Minibinder mutations against an Lrp/AsnC family regulator

The target was an Lrp/AsnC family transcriptional regulator from a Bacillota bacterium, possibly one domain of it.

Target sequence: MNGYVLDEFDREIIRLLQQDGRMPFLTIANQLGLAEGTVRRRVAKLRSEGLLKIVGIADPFKVGLQTVAIVGLKVERGKIEAIAKEVSSLKEVRYAALSTGNYDLVVEVVVSSNDELLTFLVDKLSEIPGISNTGTSVVLKVAKEDLAWDV

Starting binder sequence: SKYDKFRFEITEEVVRKVKLASPEAQRILEALKGFIDDVYLTKKGNIFLLISDPRAREADRENGLPAGVILMLKLKEDVDIEELKTFLAEQQ

All structures and effects described here were predicted, and none rests on a binding measurement.

The first candidate carried K2Q, in a binder loop where the lysine formed a salt bridge with target D123. Predicted binding was unchanged, and the starting design remained the current lead. The glutamine hardly reached D123, while binder L65 gained a backbone hydrogen bond to target N114. The salt bridge was apparently dispensable.

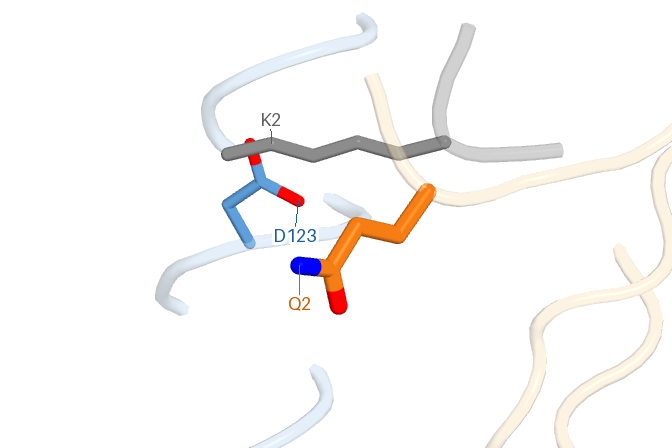
K2Q beside target D123, with the old side chain in gray, the new one in orange and target residues in blue. The close-ups each come from a single predicted structure, whose polar contacts are dashed; some don't hold up in repeat predictions, and the text doesn't count them.

F48L altered the binder's third strand, where phenylalanine rested against L121, V122 and S126 of a target helix. The candidate ranked about level and was not kept. Leucine found no lasting contact, and binder M72 lost target N133. New contacts from binder E24, I47 and P66 to target K74, S126 and V138, respectively, may have compensated.

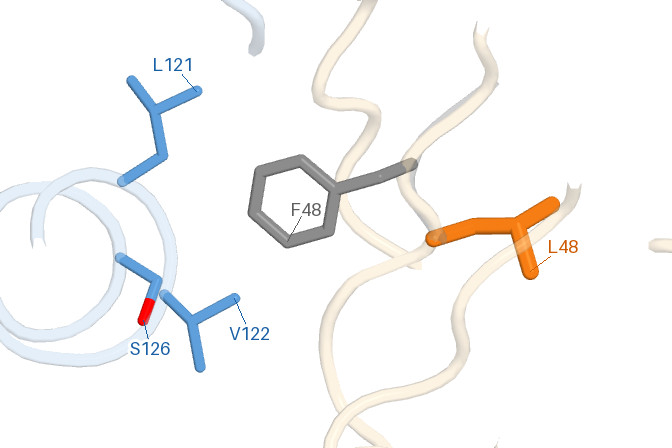
F48L with target L121, V122 and S126.

Y40P and P66L were tried together. Binder Y40, in the second strand, lay against target L118, and the loop residue P66 against target Y103. This pair came out behind in the prediction, with no reliable placement on the target. Proline lacks a backbone NH and may have disturbed the strand, though either mutation could have been responsible.

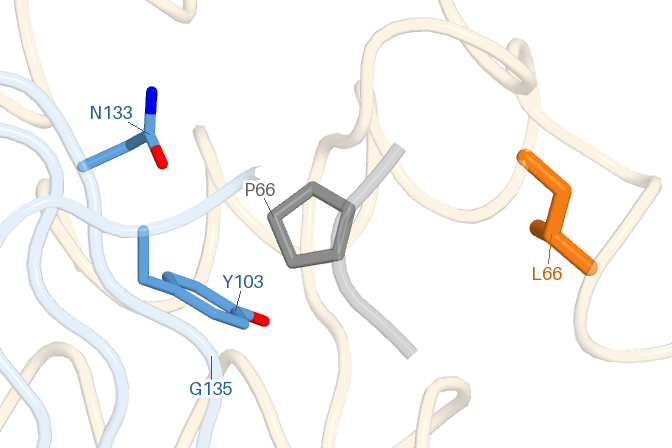
P66L laid onto the earlier design's pose, with target Y103, N133 and G135.

Another candidate combined Y40V, at the contact with target L118, with I70F. Binder I70, in the fourth strand, touched target L121 and shared backbone hydrogen bonding with target T136. The modelled interaction got weaker, and the binding arrangement became uncertain. Phenylalanine may have crowded the strand pairing, or valine may have covered L118 poorly.

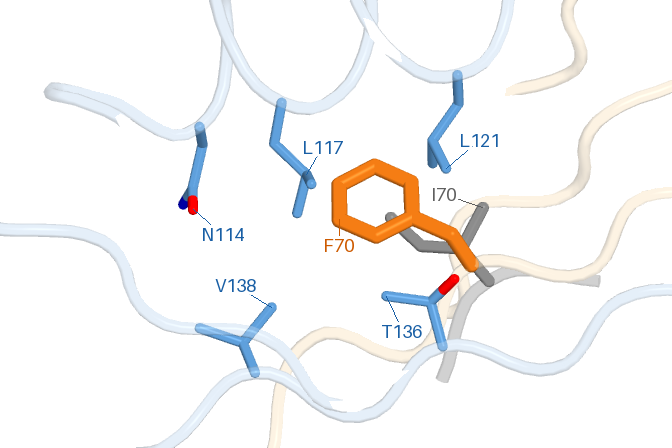
I70F with target N114, L117, L121, T136 and V138.

N46Y, G68V and V69D came as a set. Binder N46, in the third strand, hydrogen-bonded to target S126, and the loop residue G68 only grazed target G135, T136 and S137. Binder V69 paired its backbone with target T136 and touched S137. The set was predicted to boost binding, and all three mutations entered the current lead.

Y46 now leaned on target S126 and hydrogen-bonded to the backbone of I131, while V68 covered target G135 and T136. D69 kept the strand pairing and added a hydrogen bond to the backbone of target V138. Binder E24 also gained a salt bridge with target K74, although binder M72 lost target N133. Fuller packing and new hydrogen bonds plausibly helped, but the credit could not be divided.

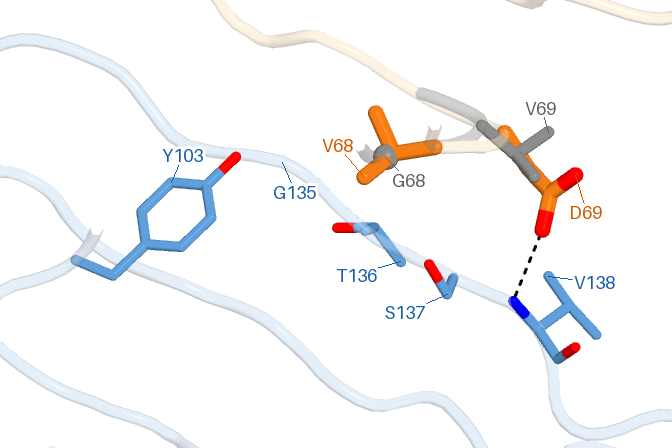
G68V and V69D with target Y103, G135, T136, S137 and V138.

E24N replaced the glutamate in the binder's second helix that paired with target K74. The candidate ranked lower than the current lead, and no dependable complex emerged. Asparagine is shorter and uncharged, so the loss of the salt bridge was a likely cause.

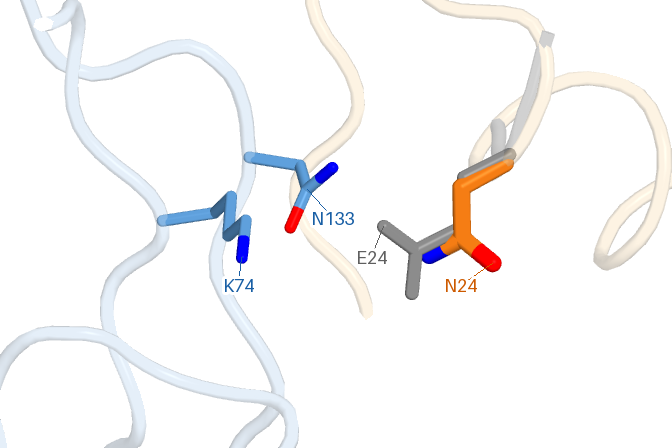
E24N with target K74 and N133.

P66I and L73V changed the binder proline touching target Y103 and a fourth-strand leucine touching target N133. Predicted binding was sharply reduced, and the binder's position was left in doubt. The loop may have needed proline's rigidity, or valine may have been too short for N133; the two effects were not separated.

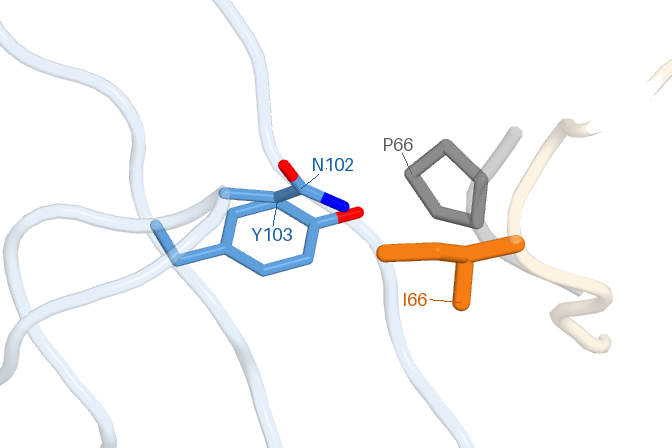
P66I with target N102 and Y103.

Y46Q exchanged the binder tyrosine that met target S126 and hydrogen-bonded to the I131 backbone. It came out far behind in the prediction and could not be docked with confidence. Glutamine can also form hydrogen bonds, so the result suggested that tyrosine's reach and broad, rigid ring mattered.

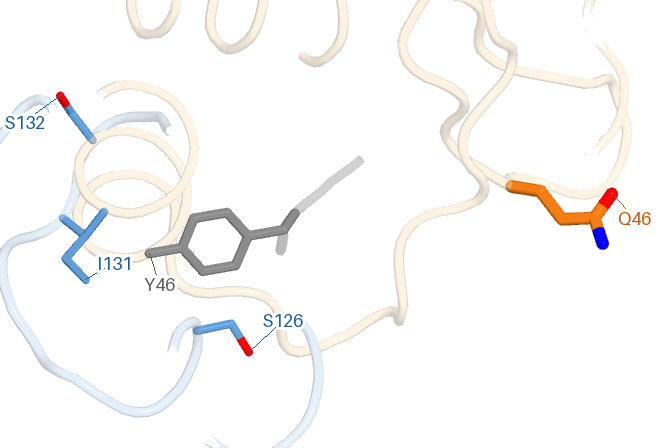
Y46Q laid onto the earlier design's pose, with target S126, I131 and S132.

F48L was then paired with L73E. In the current lead, binder F48 contacted target L121 and V122, and binder L73 contacted target N133. The modelled interaction got much weaker, with no trustworthy pose. Since F48L alone had been neutral, suspicion fell on the new charge at 73, though that earlier comparison used a different background.

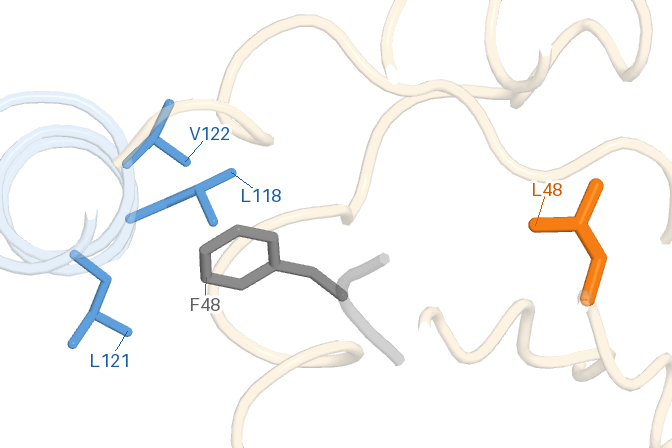
F48L laid onto the earlier design's pose, with target L118, L121 and V122.

I28S and D60L sat in the binder's second and third helices, where neither original residue had a persistent contact with the target. The candidate ranked far higher and became the current lead with both mutations. The new side chains made no lasting target contact either, so the contacts did not explain the gain. An effect on the binder's own fold was one possibility.

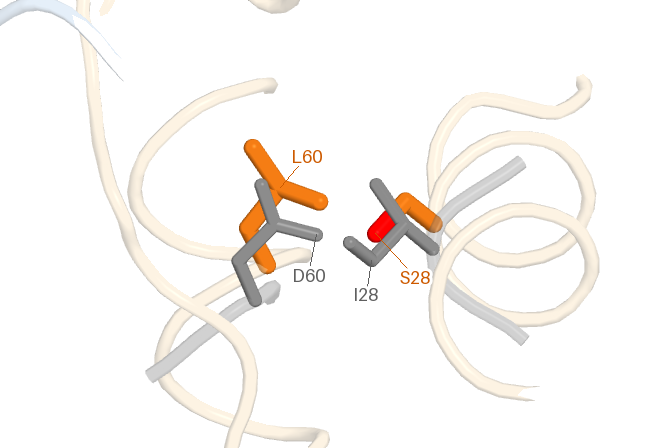
I28S and D60L, with no target residue close enough to be drawn.

Y46N and V68G restored two starting residues, replacing the binder tyrosine at target S126 and I131 and the valine over target G135 and T136. Together they were predicted to diminish binding. Both smaller residues only brushed the target. Binder A67 gained a backbone hydrogen bond to target Y103, but binder Y3 lost target V122, and the salt bridge from binder K74 to target E76 disappeared. D69 evidently could not make up for the pair.

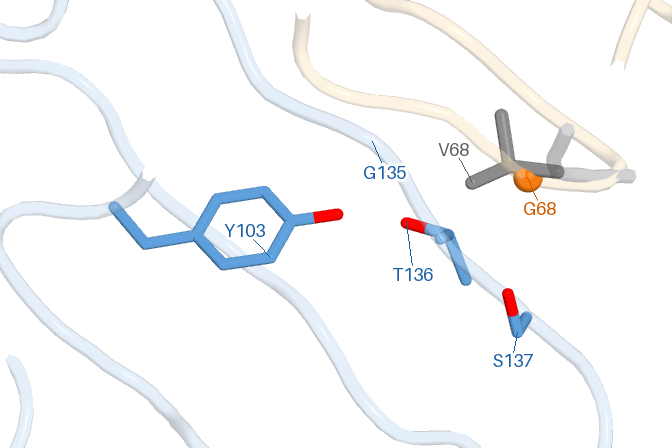
V68G with target Y103, G135, T136 and S137.

F48I changed the binder phenylalanine lying against target L121 and V122. Predicted binding improved, and this candidate took over as the current lead. Isoleucine contacted target L118 instead, while binder T42, I70 and M72 gained contacts with target V122, L117 and L121, respectively. A compact side chain may have let its neighbours settle against the helix. Leucine had brought no gain earlier, so isoleucine's branching next to the backbone, which suits strands, may also have mattered.

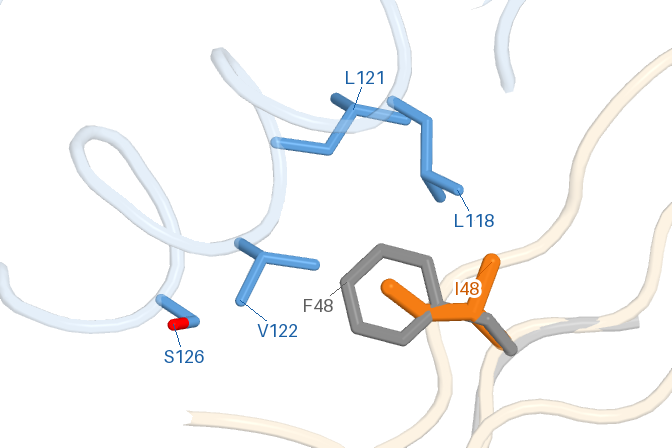
F48I with target L118, L121, V122 and S126.

A25Q, Y46N and V68A were combined next. Binder A25, in the second helix, scarcely touched target N133, while Y46 engaged target S126 and I131, and V68 covered target G135 and T136. The candidate fell far behind in the prediction. Q25 reached N133 and A68 kept the valine's partners, but N46 only skimmed S126. Binder S22 and L73 both lost target N133, and binder M72 lost target L121. Removing the tyrosine probably contributed, and Q25 may have displaced other residues from N133.

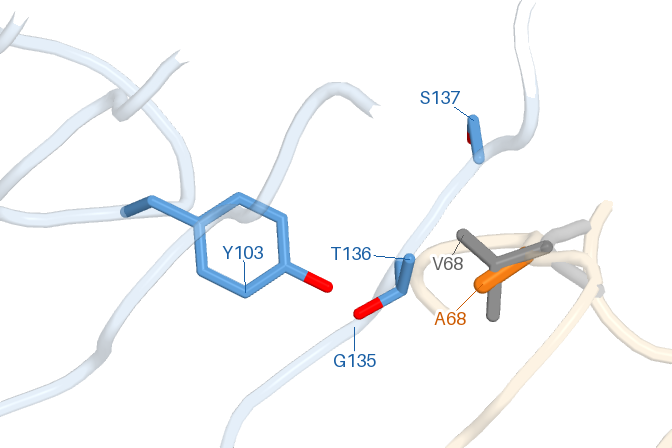
V68A with target Y103, G135, T136 and S137.

Y46F, L71Q and M72Y changed the binder tyrosine at target S126 and I131 along with two fourth-strand residues. Binder L71 had only marginal contact with target T134 and G135, whereas M72 nestled against target L121, L125, S126 and T134 and paired with the T134 backbone. This candidate ranked far lower and gave no convincing bound structure. Possible causes included the missing hydroxyl at 46, a polar residue at 71 and a bulky ring at 72.

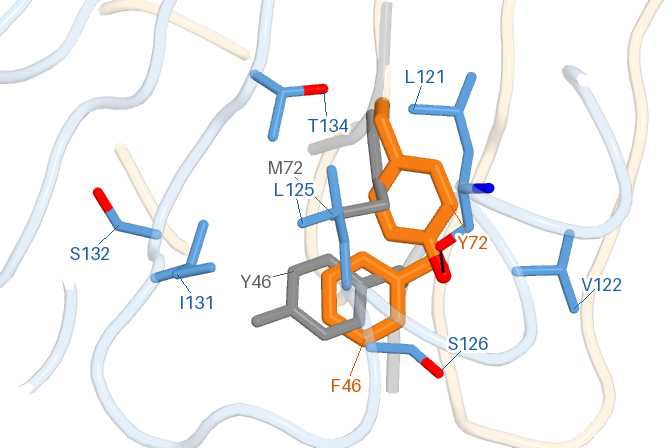
M72Y and Y46F with target L121, V122, L125, S126, I131, S132 and T134.

E24Y and M72L replaced the binder glutamate bridging to target K74 and the methionine lodged among target L121, L125, S126 and T134. Predicted binding was reduced. Y24 lay against target K74 and N133 without a salt bridge, and L72 kept L121 and T134 but lost L125 and S126. Binder P66 gained target N102, while binder S22 lost its hydrogen bond to target N133. Both the missing charge and leucine's shorter reach could have contributed.

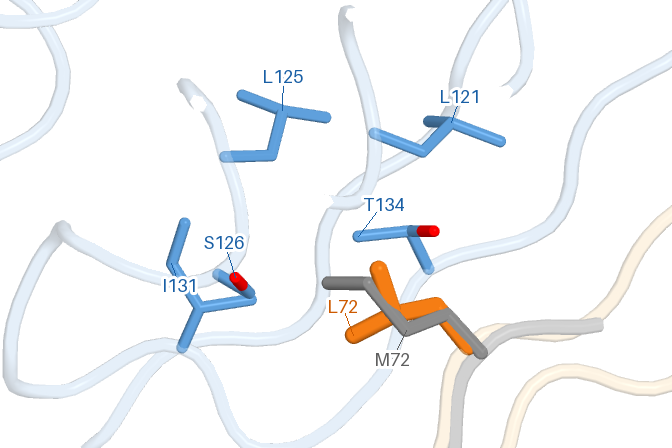
M72L with target L121, L125, S126, I131 and T134.

Y3D and Y40L replaced two binder tyrosines, one in the first strand against target V122 and the other against target L118. The modelled interaction stayed about as strong, and the current lead stood. D3 had no stable contact, but L40 still met L118, as binder L50 now did too. Binder S22, I48 and I70 lost target N133, L118 and L117, respectively. Neither ring seemed essential, perhaps because leucines could cover L118.

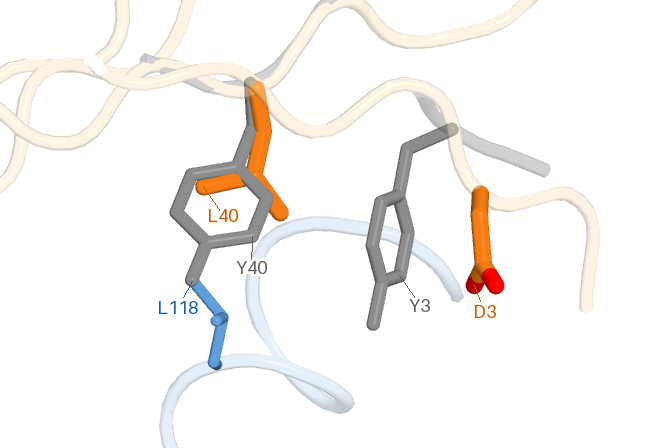
Y3D and Y40L near target L118, with the old binder laid onto the new pose.

The best design overall was the F48I candidate, which also carried I28S, N46Y, D60L, G68V and V69D. It ranked far higher than the start, and its interface was predicted with confidence.

Final binder sequence: SKYDKFRFEITEEVVRKVKLASPEAQRSLEALKGFIDDVYLTKKGYIILLISDPRAREALRENGLPAVDILMLKLKEDVDIEELKTFLAEQQ

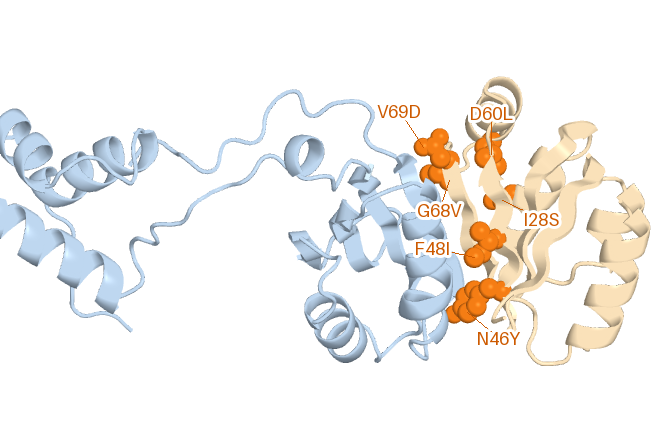
The final complex, with the target in pale blue, the binder in pale orange and side chains that differ from the start as orange spheres.

Overall, the predictions favored a binder that paired its fourth strand with the target's strand and covered the adjacent hydrophobic helix. Binder D69, I70, M72 and K74 supplied backbone hydrogen bonds to target T136, T134 and S132. Target L117, L118, L121 and L125 suited nonpolar side chains: isoleucine at binder 48 and 70, a long, flexible methionine at 72, and tyrosine or leucine at 40. Tyrosine at binder 46, facing target S126 and I131, and glutamate at 24, facing target K74, were each supported by a single-mutation comparison. Binder V68, D69, S28 and L60 were favored only as parts of combinations, while K2 and Y3 appeared replaceable.

The predictions argued against shorter polar residues at binder 46 and against removing the charge at 24. With less certainty, since these mutations came in groups, they also disfavored replacing P66 or L73, putting proline or valine at 40, and placing aromatic rings at 70 or 72.